# A helical minibinder against a STAS domain protein

The starting design was a 90-residue minibinder that laid its third and fourth helices against a mostly helical face of its target, a STAS domain-containing protein from Pseudomonadota.

Target sequence: MIALEGDVLRVSGAMRLPEAGALRDKGLALLKSARSIDLSGVNDVDSSAIAVLLAWERASVGPGGPLPVTGAPAGLTSLARLYEVSSFCGLDAEASVAS

Starting binder sequence: SEEEIKELTEKIKKVFEKVIKALPKKDQKIAKKLFEKIVKKGKLPKRVLEKFLEHLKDVEKYMKKGKKDKSAVELVLEFLRTLVTIVENQ

This is the structural model for those sequences.
């Protein structure tokens, strides 16, 4: 599932190959209204999740930089580190819980 | 080792060529060019190549189900572009 809640692009469920095409296309349609991406509801990922994030961030990168990603599951952050693309995905190591 | 990387790269190439056949011919040319850059640089760790092979095999199986999901194959191109950027900037 993917929806815009306020200015947050929220994703839940699986981000795997069968879902990737629809997630890519729906997210691209919503990105102009989003200021961040929340993946806290995502519970299953594969390399397709990285490809989807890269497509979203390439489409949204401009003077404001990549959209921040919050709540990414450990599986996703591990894949991003493996591929050395954390910064391109908005998953830079400083995803701290600033209060 | 270089032997493991070479063997893995050849496995990747076989699956890669099957996957990209679903693309328009111009995109097939782009994909082959990007793949050649990755292979010539030889800078990707074995674990990255293993994960990429796993991903390509998943894409191949998905496509064999009679699906013409261009988005899944276009995401392979996006991934290749990123890998090339990584190896050229290392």

On binder helix 3, Arg47, Val48 and Lys51 gathered around the target's Leu82 and Tyr83. Farther along, His55 lay against target Ser47 and Ser48, while Val59 and Tyr62 covered target Leu17. Helix 4 presented Leu75, Phe79 and Thr82 to a largely nonpolar surface, and its Glu74 and Glu78 formed salt bridges with the target's Arg24 and Arg58, respectively.

All structures and outcomes here are computed predictions, unverified by experiment. Each trial made one substitution in the incumbent, the best design up to that point, and was judged against it.

## The target's arginines and the Leu82–Tyr83 patch

Trial 1 tested the Glu78→Asp mutant, and predicted binding was preserved. The shorter acid on helix 4 gave up contact with target Ala55 but kept the salt bridge to Arg58 and added another to Arg24. Meanwhile, the binder's Leu75 lost several of its target neighbors. The gains and losses may have canceled, and Glu78 stayed.

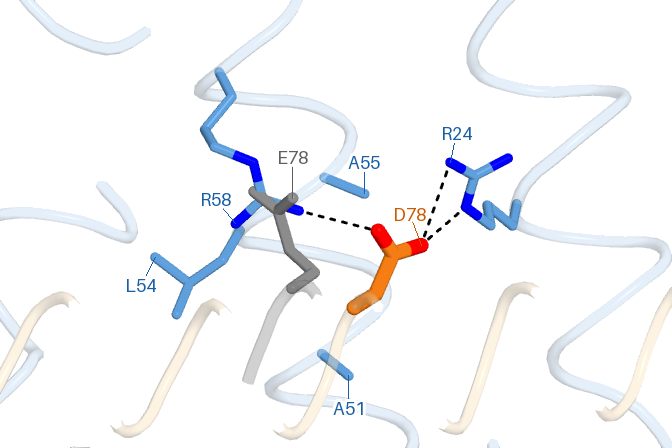
Glu78→Asp beside target Arg24, Ala55 and Arg58, with the old side chain in gray, the new one in orange and target residues in blue. Throughout, dashed lines are the polar contacts of just the one model drawn; a bond that most other predictions lack is treated as absent in the text.

Trial 2 examined Lys51→Met, and the result was a predicted loss relative to the incumbent. The lysine on helix 3 had lain along target Leu79, Leu82 and Tyr83. Methionine met Ile50, Tyr83 and Val85 instead, in a shifted pose that cost the binder's Phe79 its contacts with target Ile50 and Tyr83. The uncharged side chain seems to have found a different nonpolar site at its neighbor's expense.

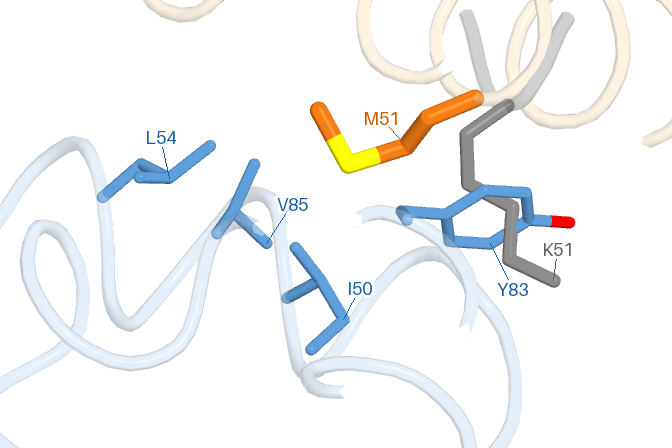
Lys51→Met near target Ile50, Tyr83 and Val85, with the old binder superposed on the new pose.

Versus the incumbent, the Arg47→Gln variant of trial 3 was predicted to bind about equally well. Arginine, on helix 3, had rested against target Leu82, which glutamine only grazed. That contact apparently contributed little, and the incumbent was retained.

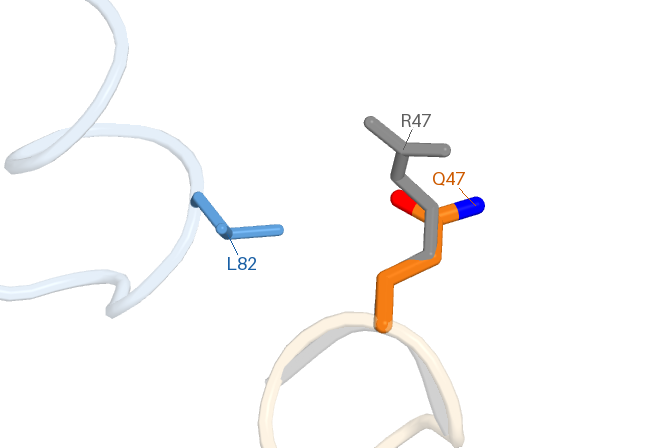
Arg47→Gln next to target Leu82.

Carrying Arg47→Phe in trial 4, the design was predicted to be a weaker binder than the incumbent. Phenylalanine leaned on target Leu82 just as arginine had, so the contacts did not explain the loss. Given the glutamine result, this position may simply suit a flexible polar side chain better than a rigid, greasy ring.

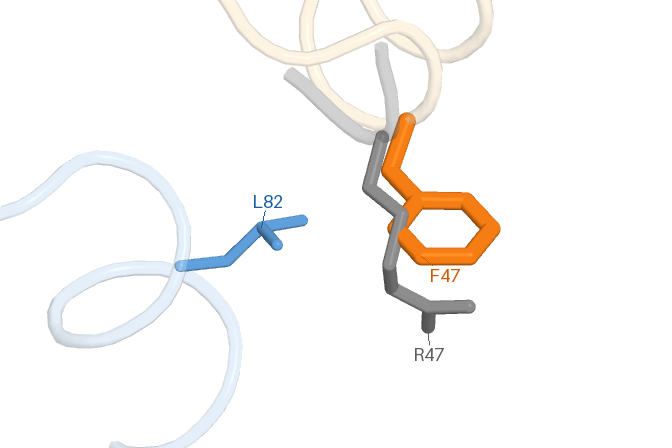
Arg47→Phe next to target Leu82.

Under Thr85→Glu in trial 5, the predicted affinity moved upward. Threonine, on helix 4, had made no lasting contact with the target, whereas the longer, negatively charged glutamate formed a salt bridge with target Arg58. An idle position had acquired a complementary partner, which probably accounted for the gain. This variant became the incumbent.

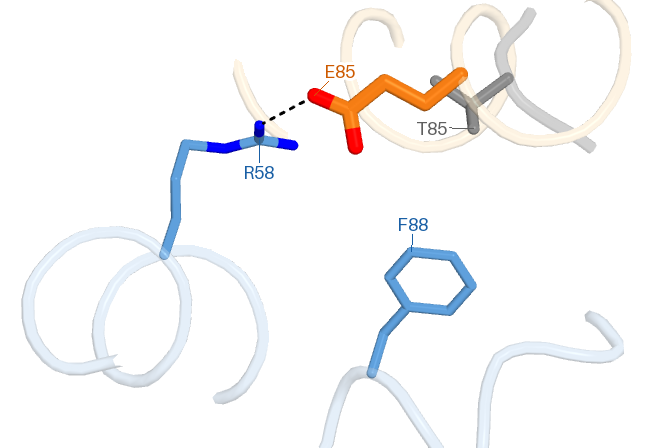
Thr85→Glu with target Arg58 and Phe88.

## Around the target's Ser47, Ile50 and Tyr83

In trial 6, His55→Gln was predicted to strongly disfavor complex formation. The binder's histidine had touched both Ser47 and Ser48 of the target, but glutamine kept only Ser47. The incumbent's salt bridge from binder Arg47 to target Glu84 also disappeared, as did a backbone hydrogen bond between binder Lys51 and target Tyr83. The flat imidazole ring may have helped seat this stretch of helix 3.

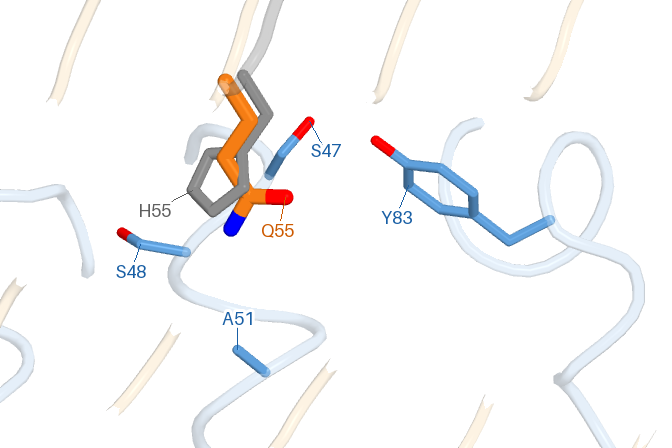
His55→Gln among target Ser47, Ser48, Ala51 and Tyr83.

Trial 7 introduced Lys51→Asn, and predicted binding was greatly diminished. Asparagine kept the contacts with target Leu82 and Tyr83, including the backbone hydrogen bond, but no longer reached Leu79. That was a small visible change for so large a loss. Lysine's length, its positive charge or both may have mattered, and asparagine is also less comfortable in a helix.

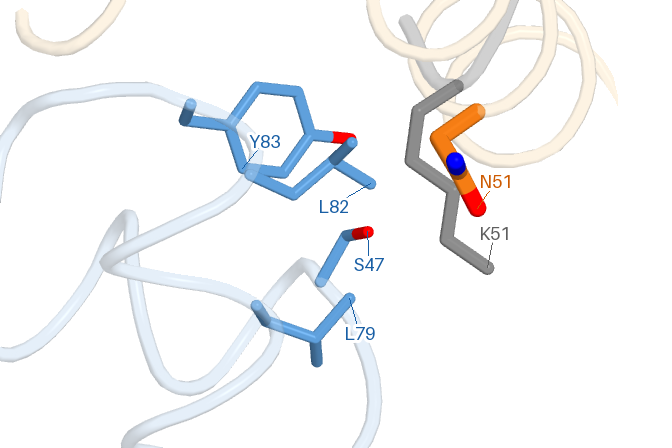
Lys51→Asn with target Ser47, Leu79, Leu82 and Tyr83.

For Phe79→Ala in trial 8, the computed result was a large loss relative to the incumbent. The ring on helix 4 had nestled among target Ile50, Leu54 and Tyr83. With only a methyl group in its place, the binder could not be reliably positioned on the target. Phe79 thus looked like a hydrophobic anchor.

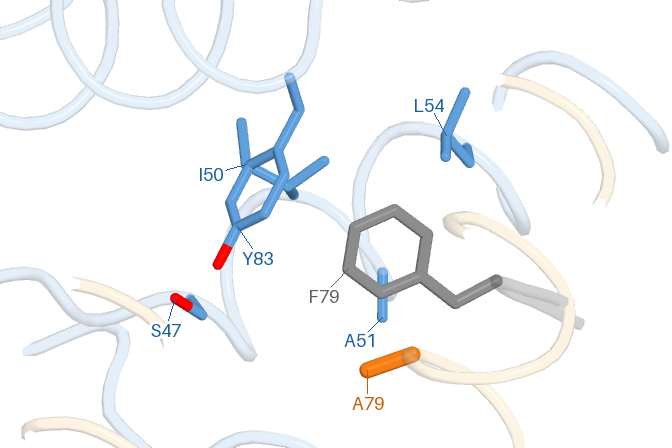
Phe79→Ala with target Ile50, Leu54 and Tyr83.

Versus the incumbent, the Lys51→Leu variant of trial 9 was predicted to be much the weaker binder. Like methionine, leucine left target Leu79 and Leu82 for Ile50 and Val85, and the binder's Phe79 again lost touch with target Ile50 and Tyr83. Binder Asp58 gained a hydrogen bond to target Ser47 but came near the like-charged Asp46. Both nonpolar replacements therefore appeared to disturb the anchor.

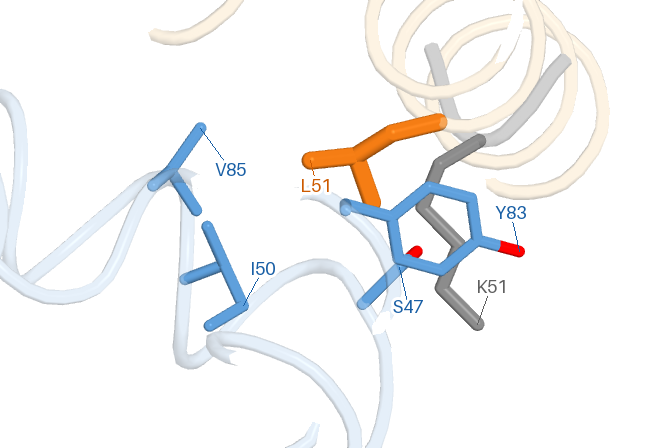
Lys51→Leu near target Ile50, Tyr83 and Val85, with the old binder overlaid on the new pose.

Carrying Phe79→Asn in trial 10, the design was expected to bind far more weakly than the incumbent. As with alanine, no trustworthy docked arrangement emerged. A small polar amide was presumably a poor substitute for the ring against target Ile50, Leu54 and Tyr83.

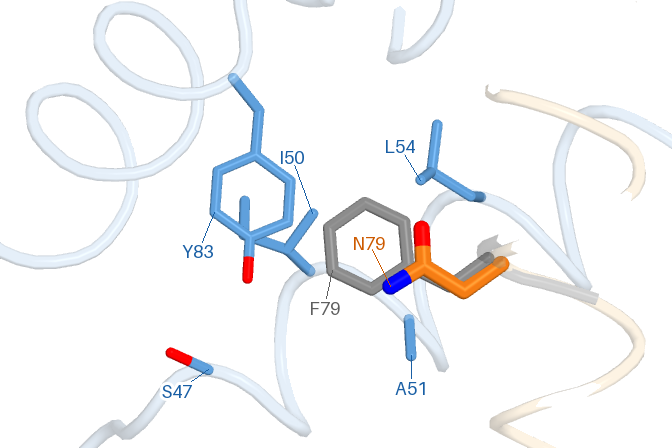
Phe79→Asn with target Ile50, Leu54 and Tyr83.

Under Phe79→Gln in trial 11, the predicted affinity fell sharply. The longer amide did hydrogen-bond to target Tyr83, but the ring's nonpolar contacts were gone. The binder also lost the Arg47 salt bridge and the Lys51 backbone hydrogen bond. A polar bond seemed unable to repay the loss of buried hydrophobic surface.

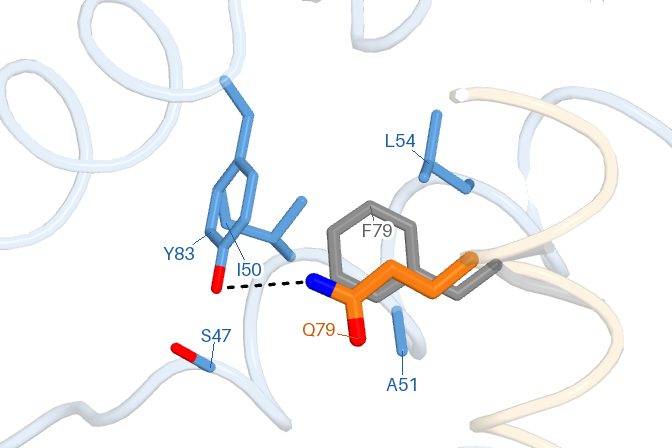
Phe79→Gln with target Ile50, Leu54 and Tyr83.

## The margins of the interface

In trial 12, Pro45→Leu was predicted to leave complex formation essentially unaffected. This binder residue sat in a loop just ahead of helix 3, and both side chains merely brushed target Glu84. With so little contact at stake, the position may have had little to offer. Proline stayed.

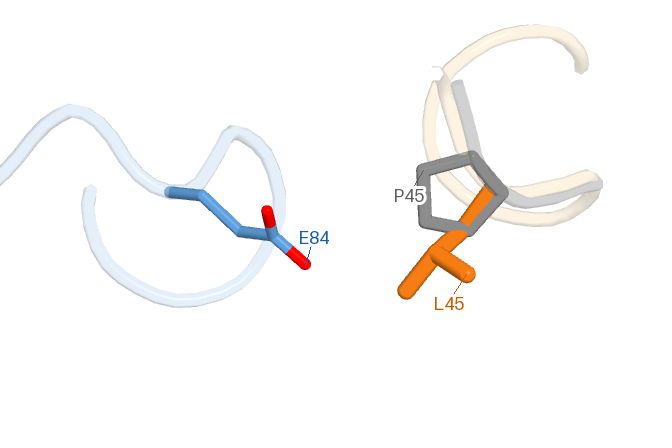
Pro45→Leu near target Glu84.

Trial 13 made the Met63→Leu mutant, and predicted binding was enhanced. Neither side chain, on helix 3, was in sustained contact with the target. Elsewhere, however, binder Ser71 recovered a hydrogen bond to target Asp25 seen in the starting design, and binder Glu74 settled against target Arg24. The effect was presumably indirect, perhaps through the way helices 3 and 4 fitted together. This variant became the incumbent, carrying Leu63 alongside Glu85.

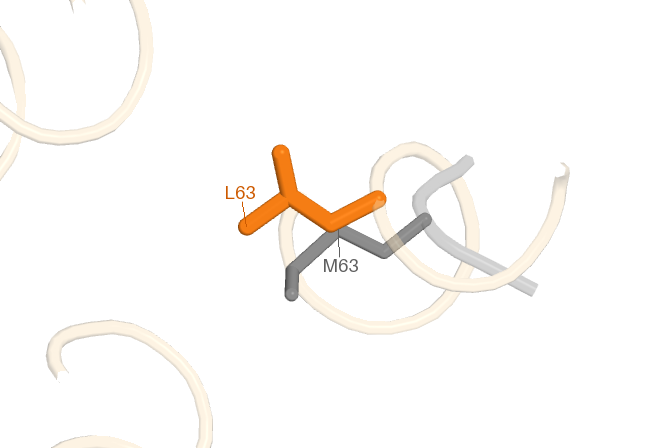
Met63→Leu, with no target residue near enough to be shown.

Trial 14 examined Arg81→Tyr, and the outcome was a large predicted loss against the incumbent. Both residues, on helix 4, only skimmed target Arg58. Removing a positive charge near that arginine might seem helpful, yet binder Glu85 lost its salt bridge to it, and binder Glu74 parted from target Arg24. Arg81 may have helped orient Glu85, roughly one helical turn away.

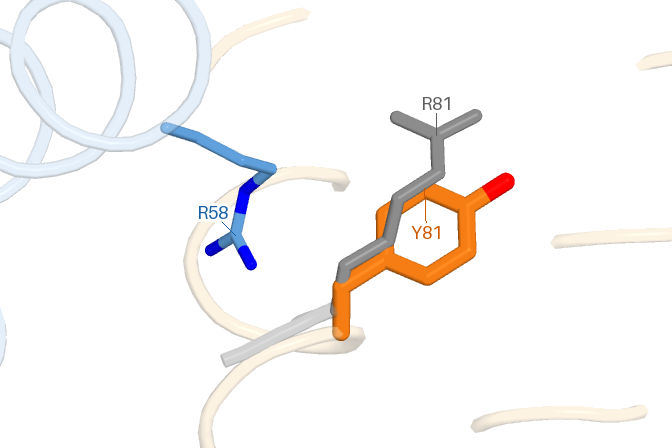
Arg81→Tyr beside target Arg58.

Versus the incumbent, the Ser71→Gly variant of trial 15 was predicted to be the weaker binder. Serine, on helix 4, had sat against target Gly21 and hydrogen-bonded to Asp25. Glycine had no hydroxyl to offer and hardly reached Gly21, and binder Glu74 again lost target Arg24. The missing bond, and possibly a more flexible helix, could explain the decline.

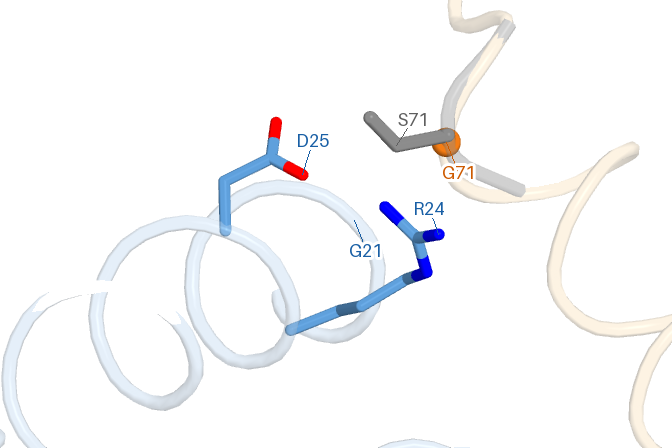
Ser71→Gly facing target Gly21, Arg24 and Asp25.

## Where helices 3 and 4 meet the target's face

Carrying Thr82→Ile in trial 16, the design was predicted to bind much more weakly than the incumbent. The binder's threonine had done double duty, touching target Leu54 and Phe88 while hydrogen-bonding to Arg58. Isoleucine kept only Leu54, and several other helix 4 contacts lapsed, including the bond from Ser71 to target Asp25. This border between nonpolar and charged surface appeared to suit a compact side chain with a hydroxyl.

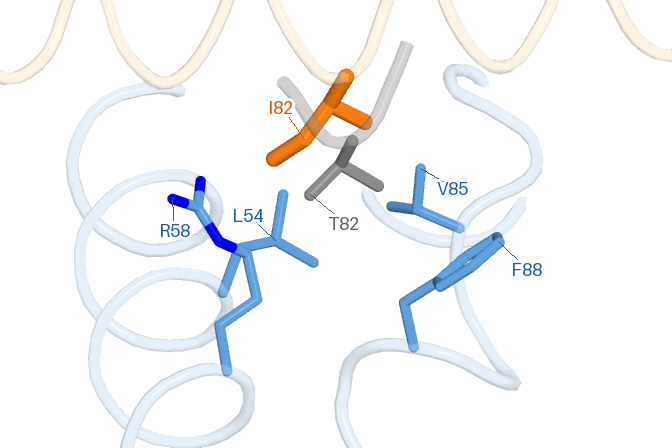
Thr82→Ile with target Leu54, Arg58 and Phe88.

Under His55→Trp in trial 17, the predicted affinity moved downward. Tryptophan kept contact with target Ser47 and hydrogen-bonded to Ser48, but binder Lys51 lost its hold on target Tyr83 and binder Arg47 lost its salt bridge. Binder Asp58 also approached target Asp46. Glutamine had broken the same polar links, suggesting that histidine's particular size and shape helped keep helix 3 in place.

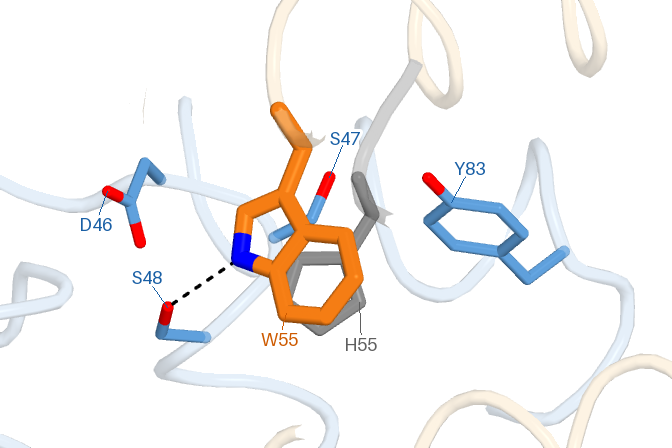
His55→Trp with target Asp46, Ser47, Ser48 and Tyr83.

In trial 18, Phe79→Tyr was predicted to heavily disfavor complex formation. The binder's phenylalanine had been lodged among target Ile50, Ala51, Leu54 and Tyr83. Tyrosine touched Ser47 and hydrogen-bonded to Tyr83, but left the aliphatic residues behind. The added hydroxyl apparently drew the ring out of its nonpolar seat, so aromatic character alone was not enough.

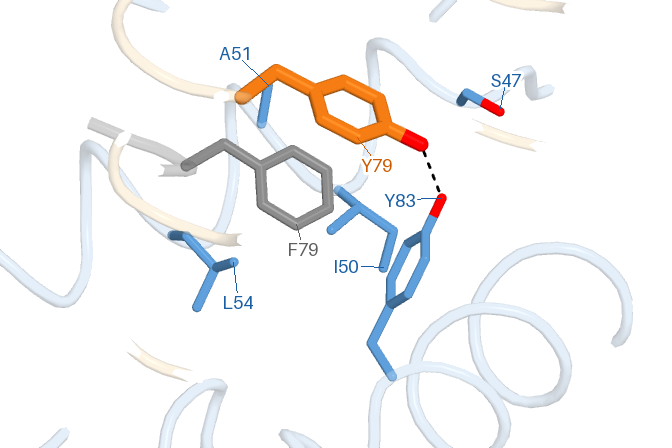
Phe79→Tyr among target Ser47, Ile50, Ala51, Leu54 and Tyr83.

Trial 19 tested the Leu75→Tyr mutant, and predicted binding was sharply diminished. Leucine, on helix 4, had fitted among target Ala20, Arg24, Ala51 and Val52. Tyrosine kept the alanines but traded Arg24 and Val52 for Leu17 and Ser48, and the binder's polar links to target Glu84 and Tyr83 broke. The longer ring probably could not fit the same hollow without disturbing the wider interface.

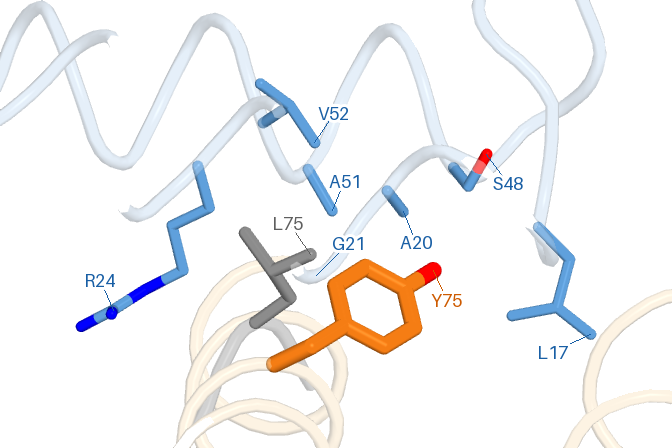
Leu75→Tyr with target Leu17, Ala20, Arg24, Ser48, Ala51 and Val52.

## What this target wants from a binder

The best design overall was that of trial 13, combining Thr85→Glu and Met63→Leu. It was predicted to bind far better than the starting design, with a confidently modeled interface.

Final binder sequence: SEEEIKELTEKIKKVFEKVIKALPKKDQKIAKKLFEKIVKKGKLPKRVLEKFLEHLKDVEKYLKKGKKDKSAVELVLEFLRTLVEIVENQ

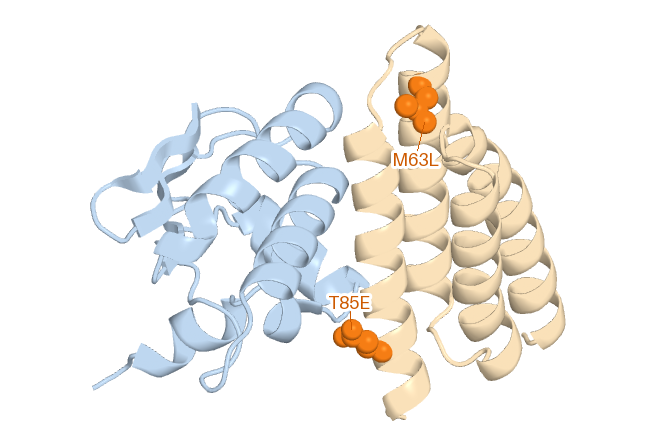
The final complex, with the target in pale blue, the binder in pale orange and the side chains that differ from the start as orange spheres.

The predictions favored a closely fitted nonpolar center: phenylalanine at binder position 79 against target Ile50, Ala51, Leu54 and Tyr83, with leucine at 75 beside it. On helix 3, they favored the long, charged Lys51 along target Leu82 and Tyr83, and the compact ring of His55 over the target's serines.

Around that center, they favored polar partners. Target Arg58 paired well with binder Glu85 and the hydroxyl of Thr82, and target Asp25 with binder Ser71. Either acid served at position 78, between the target's arginines. Leu63 and Arg81 were preferred despite little or no direct contact, while leucine at 45 and glutamine at 47 were tolerated.

The predictions argued against shrinking Phe79 or making it polar, putting nonpolar side chains at 51 or 82, and introducing large aromatic rings at 47, 55, 75 or 81. New contacts were a poor bargain when they came at the expense of the binder's existing fit.